How does a small protein hold on to a surface where charged side chains sit right beside greasy ones? This site on a bacterial DUF4157 domain-containing protein mixes arginines, acids and histidines with hydrophobic residues, and a binder has to repay the cost of stripping water from whichever polar groups it covers.

The target sequence: MIELLESWIDEINEAHKSDRRPCSVLQHQFEGYYRPELLRSSYFVVVKALPMPKMPELREAGLGDFLDNEDQLGGITYKDTYYLLPDVARDIGIHFHELVHVIQWRTLGARNFIQRYMEEIRRFGYSEKAPLEGMAYGLQRMFEKGVVSFDVEKKVVATL

The starting minibinder, 89 residues long: MYILKNPEANRLLAAIIALIKSATPDSEGDLQQIFADLEEADLTPEDIQALEEAVFDFVVDTPGLSDDGDRIVERTLIHLKHLRIRRAQ

Co-folded model of the target and the binder:
Amino acid sequence: MIELLESWIDEINEAHKSDRRPCSVLQHQFEGYYRPELLRSSYFVVVKALPMPKMPELREAGLGDFLDNEDQLGGITYKDTYYLLPDVARDIGIHFHELVHVIQWRTLGARNFIQRYMEEIRRFGYSEKAPLEGMAYGLQRMFEKGVVSFDVEKKVVATL
Amino acid sequence: MYILKNPEANRLLAAIIALIKSATPDSEGDLQQIFADLEEADLTPEDIQALEEAVFDFVVDTPGLSDDGDRIVERTLIHLKHLRIRRAQ
């Protein structure tokens, strides 16, 4: 099931490769938080509808309620690429949030990230109580409050 | 939406958008001219903030920019930020 989901994710990212934009366009906003090399190797895509997996194995794993509430999501991160609805894409705090997930994907590797994320969603729901989501929300709030800049990648790696 | 209150800012925004759309590896001279025009323009920090927002809105609304277009976006937003900070002093 994890291999099926990863293959689907790779297909989605490949299908949007001509429409994605490097996060280096956000460098002016993220100076001191995200390293330039991370921004150059991360991407976002503005989409009319978030790409969500539809494979029945996810429902069998107990993720049906999460999948049925996709209209509650403004964005989603798959490996080095995140997808945002248009109104959400104007919110720099959301970009900050999704880049935390890019680091989590990169640091854990795709298989381990998928496995941990699914376990956390089953245990805690899609909420800040899920540790991977909680980390992204907590760091986003620090950025939005204007705390002195800090190396986000280093902090995420140390906390994982 | 790219219509700004300051007419000079509107003209510069249109020039920025045109360059982003037509960007090639040879666009450096045109980009430097835009930066010079921005420095000379009678723009308040609020006008420059509105330019930054309009450029970012254009980026959000426009899929399929070239690598050269994305590079111009990055450099322009950095330039606008630094200009705004200088004029706020």
């Amino acid at each position: 099931m994890i291999e099926l989901l990863e293959s689907w994710i790779d297909e989605i990212n490949e299908a949007h490769k001509s429409d994605r934009r490097p996060c280096s366009v956000l460098q002016h906003q993220f100076e001191g938080y995200y390293r330039p090399e991370l921004l150059r190797s991360s991407y976002f895509v503005v989409v009319k509808a978030l790409p969500m997996p539809k494979m029945p194995e996810l429902r069998e794993a107990g993720l049906g309620d999460f999948l049925d509430n996709e209209d509650q999501l403004g964005g989603i991160t798959y490996k080095d690429t995140y997808y945002l609805l248009p109104d959400v894409a104007r919110d720099i705090g959301i970009h900050f949030h999704e880049l935390v997930h890019v680091i989590q994907w990169r640091t854990l590797g795709a298989r381990n990230f998928i496995q941990r994320y699914m376990e956390e969603i089953r245990r805690f729901g899609y909420s800040e109580k899920a540790p991977l989501e909680g980390m992204a929300y907590g760091l986003q709030r620090m950025f939005e409050k204007g705390v002195v800049s800090f190396d986000v990648e280093k902090k995420v790696v140390a906390t994982l | 939406m790219y219509i700004l209150k300051n007419p000079e800012a509107n003209r510069l925004l249109a020039a920025i958008i045109a360059l982003i759309k037509s960007a090639t590896p040879d666009s450096e001279g045109d980009l430097q001219q835009i930066f010079a025009d921005l420095e000379e323009a009678d723009l308040t920090p609020e006008d420059i903030q509105a330019l930054e927002e309009a450029v970012f809105d254009f980026v959000v609304d426009t899929p399929g920019l070239s690598d050269d277009g994305d590079r111009i976006v990055e450099r322009t937003l950095i330039h606008l930020k630094h200009l705004r900070i200088r004029r706020a002093q």

All structures and binding outcomes here were computed, not measured in an assay. The starting binder met the target mainly through its third and fourth helices, and each round mutated the running best, the top design up to that point.

Round 1 tried H82R in the binder's fourth helix, where His82 only grazed the target's Glu31. Against the running best, H82R was predicted to leave binding about unchanged. Arg82 also just brushed Glu31, forming no salt bridge despite its opposite charge, and histidine stayed.

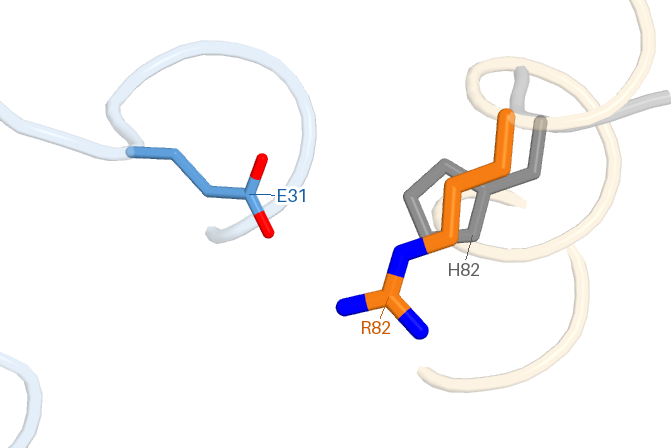
H82R beside the target's Glu31, with the old side chain in gray, the new one in orange and target residues in blue. These views use one predicted model apiece and draw its polar contacts as dashes; the text follows the consensus of the predictions, so the two can differ.

Round 2 made K81E next door. Lys81 lay against the target's His28, hydrogen-bonded to that residue's backbone and formed a salt bridge with target Glu31. The computed verdict was greatly reduced binding. No reliable bound arrangement emerged, plausibly because the mutation set one negative charge against another.

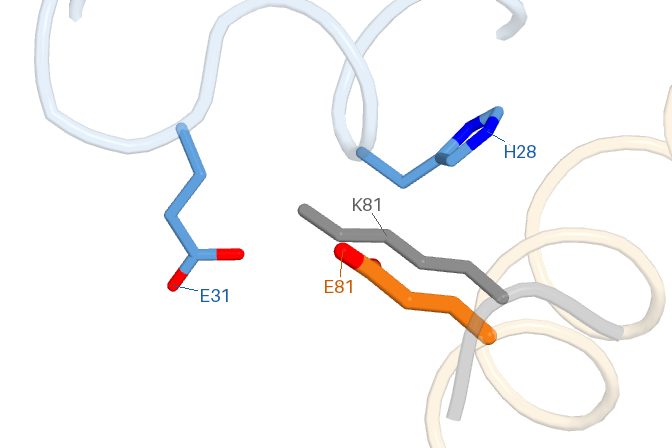
K81E with the target's His28 and Glu31.

Round 3 combined D57E, D70E and L77Q. The binder's Asp57 and Asp70 formed salt bridges with target Arg90 and Arg21 respectively, while Leu77 rested on target His28. This variant was predicted to fall far short of the running best. It could not be placed on the target with confidence, and no single mutation could be blamed.

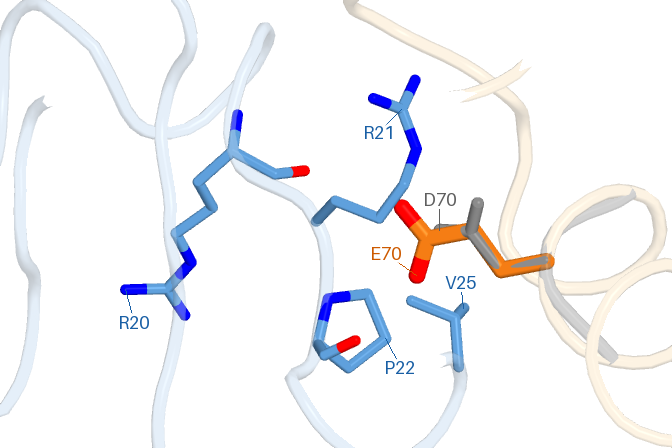
D70E laid onto the earlier design's pose, with target Arg20, Arg21, Pro22 and Val25.

Round 4 brought V60F, G64L and L77N. Val60, in the third helix, sat against target Ala89 and Arg90; the loop residue Gly64 skimmed target Ser18, Asp19 and Arg21; and Leu77 leaned on target His28. The modelled outcome, relative to the running best, was a large loss. The binding geometry was again uncertain. Crowding by the larger Phe60 was one possible cause among several.

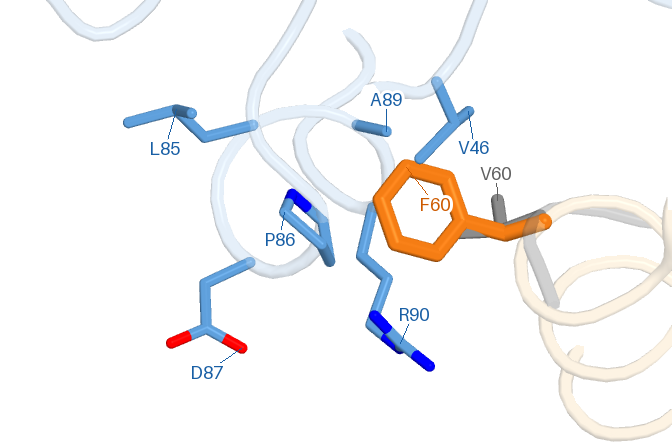
V60F laid onto the earlier design's pose, with target Val46, Ala89, Arg90 and nearby residues.

Round 5 tested L77G alone, removing the fourth-helix side chain that lay on target His28. The predicted effect on binding was favorable. Gly77 hardly touched His28, so new contacts did not explain the gain. Glycine usually destabilizes a helix, but here the missing bulk may have let the surfaces settle together more comfortably. L77G was carried forward.

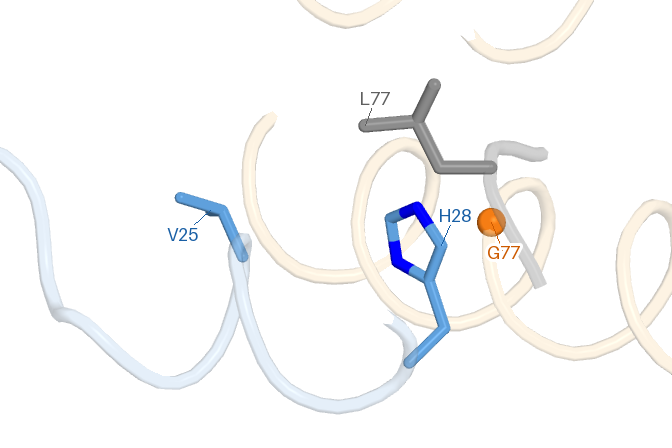
L77G with the target's Val25 and His28.

Round 6 made E74N one helical turn away, where Glu74 rested against target Ser24. Next to the running best, this variant was predicted to bind far worse. Asn74 made only glancing contact with target Ser24 and Gln27, suggesting that glutamate's reach, its charge or both mattered.

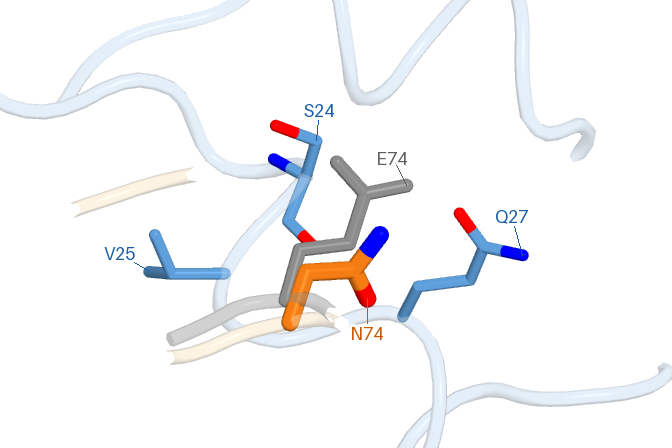
E74N with the target's Ser24, Val25 and Gln27.

Round 7 paired D70L with I78F in the fourth helix. Asp70 lay against target Arg21, Pro22 and Val25, forming a salt bridge to the arginine, while Ile78 by now only brushed target Gln27 and His28. Against the running best, the pair was predicted to make a far better binder.

Leu70 retained only the packing against Pro22, but Phe78 settled onto Gln27 and His28. Elsewhere, binder Val60 gained a backbone hydrogen bond to target Arg21, and binder Val59 shifted its packing from Arg21 to target Val25. An aromatic face suits flat amide and imidazole groups, which may have helped offset the lost salt bridge. Both mutations were kept.

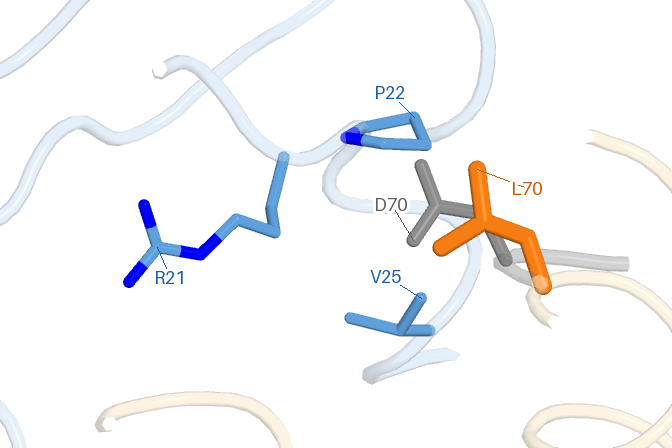
D70L with the target's Arg21, Pro22 and Val25.

Round 8 tried I20V in the binder's first helix, where Ile20 had no lasting contact with the target. The computed verdict was essentially unchanged binding. Val20 had none either, so the lost methyl group probably meant little to the interface. Isoleucine stayed.

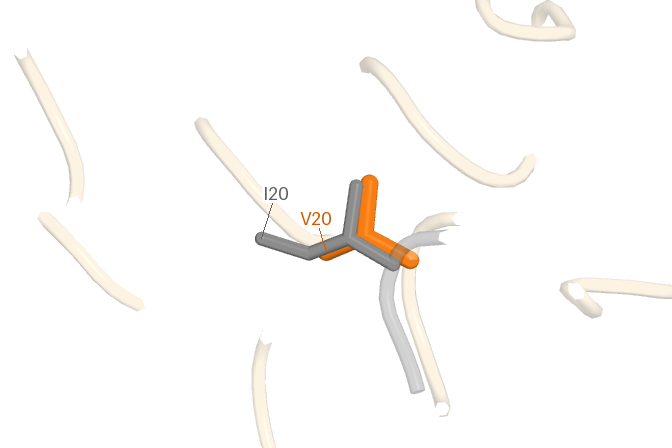
I20V, with no target residue near enough to be drawn.

Round 9 made F78S, replacing the ring that lay on target Gln27 and His28. The binder carrying it was predicted to underperform the running best by a wide margin. Ser78 scarcely reached His28, and binder Val59 and Pro63 lost their packing on target Val25 and Asp19 respectively. The ring therefore seemed to help seat more distant parts of the interface too.

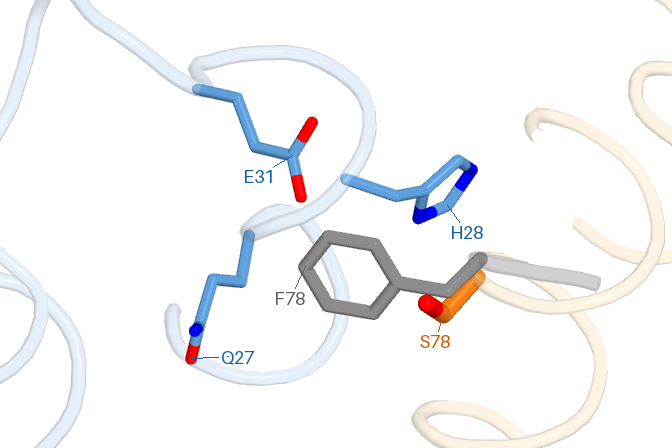
F78S with the target's Gln27, His28 and Glu31.

Round 10 combined E52I, D67E and L70Y. Glu52, in the third helix, grazed target His28; Asp67, in the fourth, had no steady target contact; and Leu70 sat on target Pro22. Compared with the running best, the predicted outcome was a gain.

Tyr70 spread across target Arg21, Pro22 and Val25, whereas Ile52 only skimmed the target and Glu67 stayed clear. The binder's Phe56, Val59 and Val60 also picked up packing on target Phe44, Arg21 and Arg90 respectively. Tyrosine's broad ring was a plausible contributor, though it was not tested alone. All three mutations joined the running best.

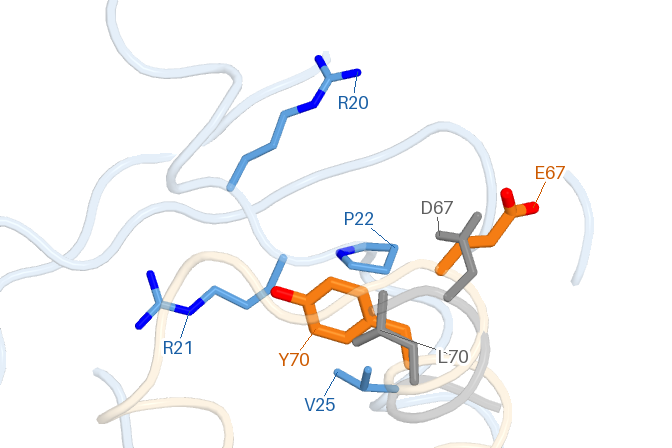
L70Y and D67E with the target's Arg20, Arg21, Pro22 and Val25.

Round 11 paired Y70A with K81R. Tyr70 covered target Arg21, Pro22 and Val25, and Lys81 engaged target His28 and Glu31. The modelled effect on binding was detrimental. Ala70 reached only Pro22, while Arg81 kept the Glu31 salt bridge but gave up the packing and hydrogen bond at His28. New backbone hydrogen bonds from the binder's loop to target Asp19 and Arg21 apparently could not compensate, and either mutation might have been responsible.

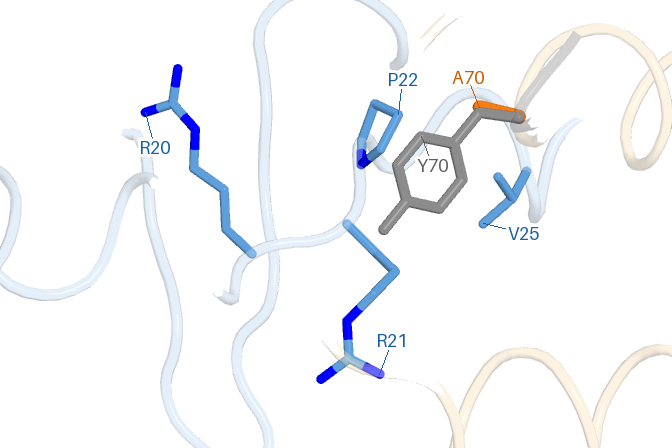
Y70A with the target's Arg20, Arg21, Pro22 and Val25.

Round 12 introduced F56W, V60P and Y70F. Phe56 nestled among target Leu26, Phe44, Arg90, Ile92 and His95. Val60 touched target Ala89 and Arg90 and made a backbone hydrogen bond to target Arg21, part of the patch under Tyr70. Next to the running best, the variant was expected to bind far worse. It yielded no trustworthy pose to inspect. Proline may have distorted the third helix, or tryptophan may have overfilled its niche.

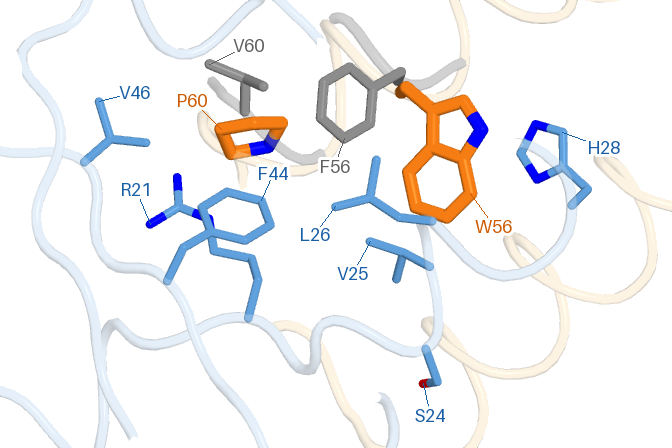
F56W and V60P laid onto the earlier design's pose, with target residues including Arg21, Val25, Leu26 and Phe44.

Round 13 made G77Y, where Gly77 had only faint contact with target His28. Against the running best, this was predicted to leave a far poorer binder. Tyr77 did pack against target Val25 and His28, but binder Phe56 lost its hold on target Phe44, Ile92 and His95. The large ring probably acted as a wedge, buying local contact at the expense of the overall fit.

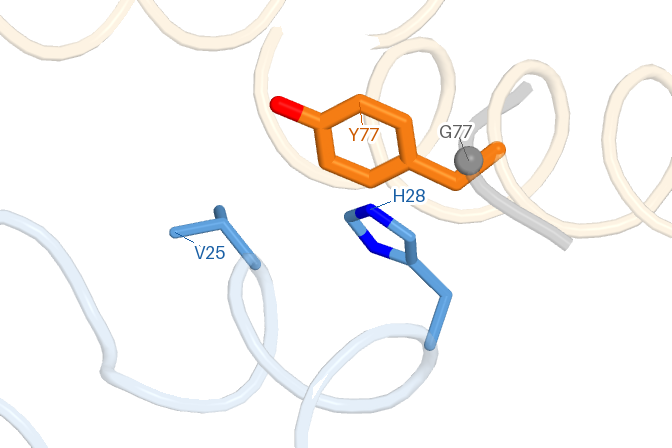
G77Y with the target's Val25 and His28.

Round 14 tried P63Y in the loop between the binding helices, where Pro63 lay against target Asp19 and Arg21. The computed verdict was reduced binding. Tyr63 preserved those contacts and added a hydrogen bond to the backbone of target Val46, yet binder Phe56 again parted from target Phe44, Ile92 and His95. That packing was likely worth more than the new bond.

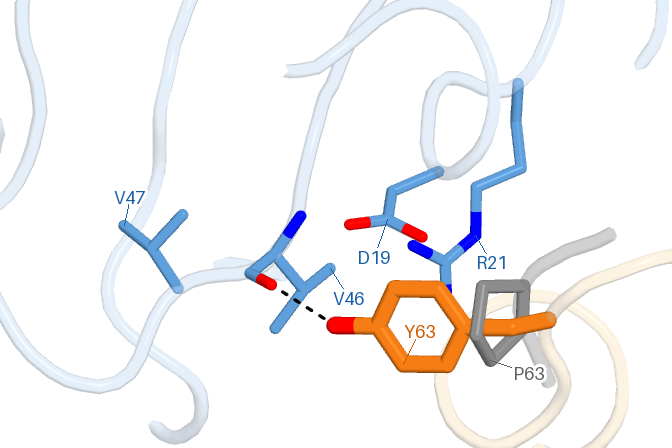
P63Y with the target's Asp19, Arg21, Val46 and Val47.

Round 15 made F78Y, adding a hydroxyl to the ring resting on target Gln27 and His28. The resulting binder was predicted to roughly match the running best. Tyr78 only grazed target His28 and Glu31, so the contacts did not explain why it was tolerated, though keeping an aromatic ring may have sufficed. Phenylalanine stayed.

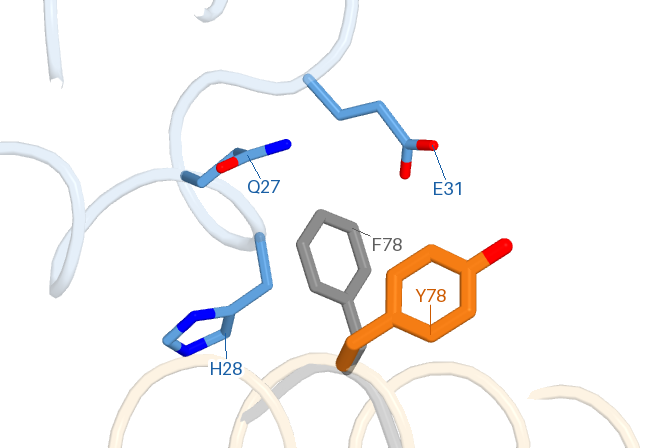
F78Y with the target's Gln27, His28 and Glu31.

Round 16 combined two charge-preserving mutations, E74D and K81R. Glu74 leaned on target Ser24, and Lys81 linked target His28 and Glu31. With the running best as the reference, the predicted outcome was a loss. The shorter Asp74 merely brushed Ser24 and its neighbors, and Arg81 again kept only the salt bridge. Charge alone appeared insufficient at one or both positions.

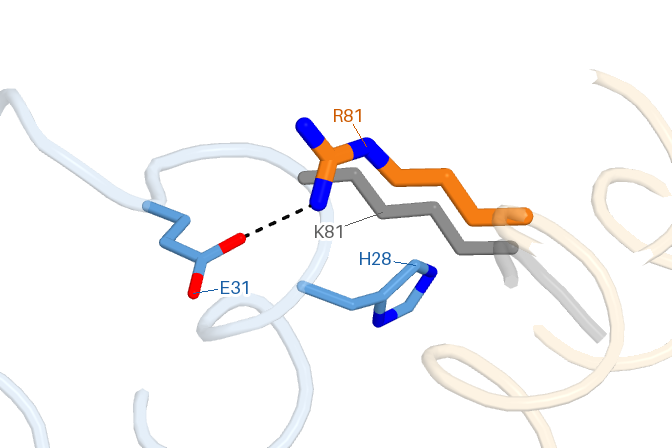
K81R with the target's His28 and Glu31.

Round 17 paired E74D with F78L, changing the glutamate on target Ser24 and the ring on target Gln27 and His28. The computed effect on binding was unfavorable. Both new side chains touched the target only lightly, and binder Phe56 lost its packing on target Phe44. Shorter reach was a plausible cause, although the two mutations' shares could not be separated.

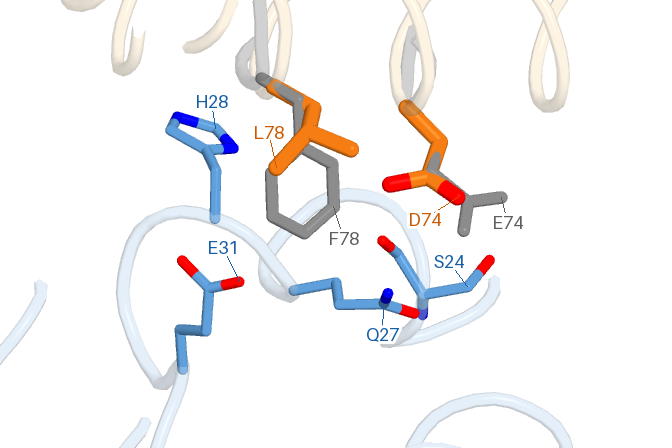
F78L and E74D with the target's Ser24, Gln27, His28 and Glu31.

The overall best was the round 10 design, carrying E52I, D67E, D70Y, L77G and I78F relative to the start. It was predicted to bind far better than the starting binder, with a confidently modelled interface.

Its sequence: MYILKNPEANRLLAAIIALIKSATPDSEGDLQQIFADLEEADLTPEDIQALIEAVFDFVVDTPGLSEDGYRIVERTGFHLKHLRIRRAQ

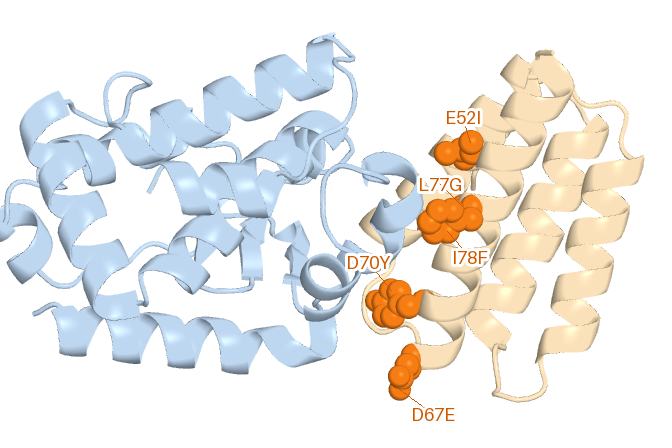
The whole final complex, with the target in pale blue, the binder in pale orange and side chains that differ from the start as orange spheres.

For this target, the predictions favored aromatic packing flanked by salt bridges. On the binder's third helix, Phe56 sat among target Leu26, Phe44, Ile92 and His95. The binder's Val59 and Val60 added compact packing and backbone hydrogen bonds to target Arg21, while its Asp57 and Asp61 paired with target Arg90. None of these binder residues was mutated alone, so their case rested mostly on modelled contacts.

On the fourth helix, the favored design had tyrosine at 70 over target Arg21, Pro22 and Val25, glutamate at 74 reaching target Ser24, and glycine at 77. Position 78 did best with phenylalanine or tyrosine near target His28, and position 81 with a lysine serving both His28 and Glu31 on the target. The predictions argued against an acid at 81, bulk at 77, shortened side chains at 74 or 78, and any new contact that came at the cost of unseating the binder's Phe56.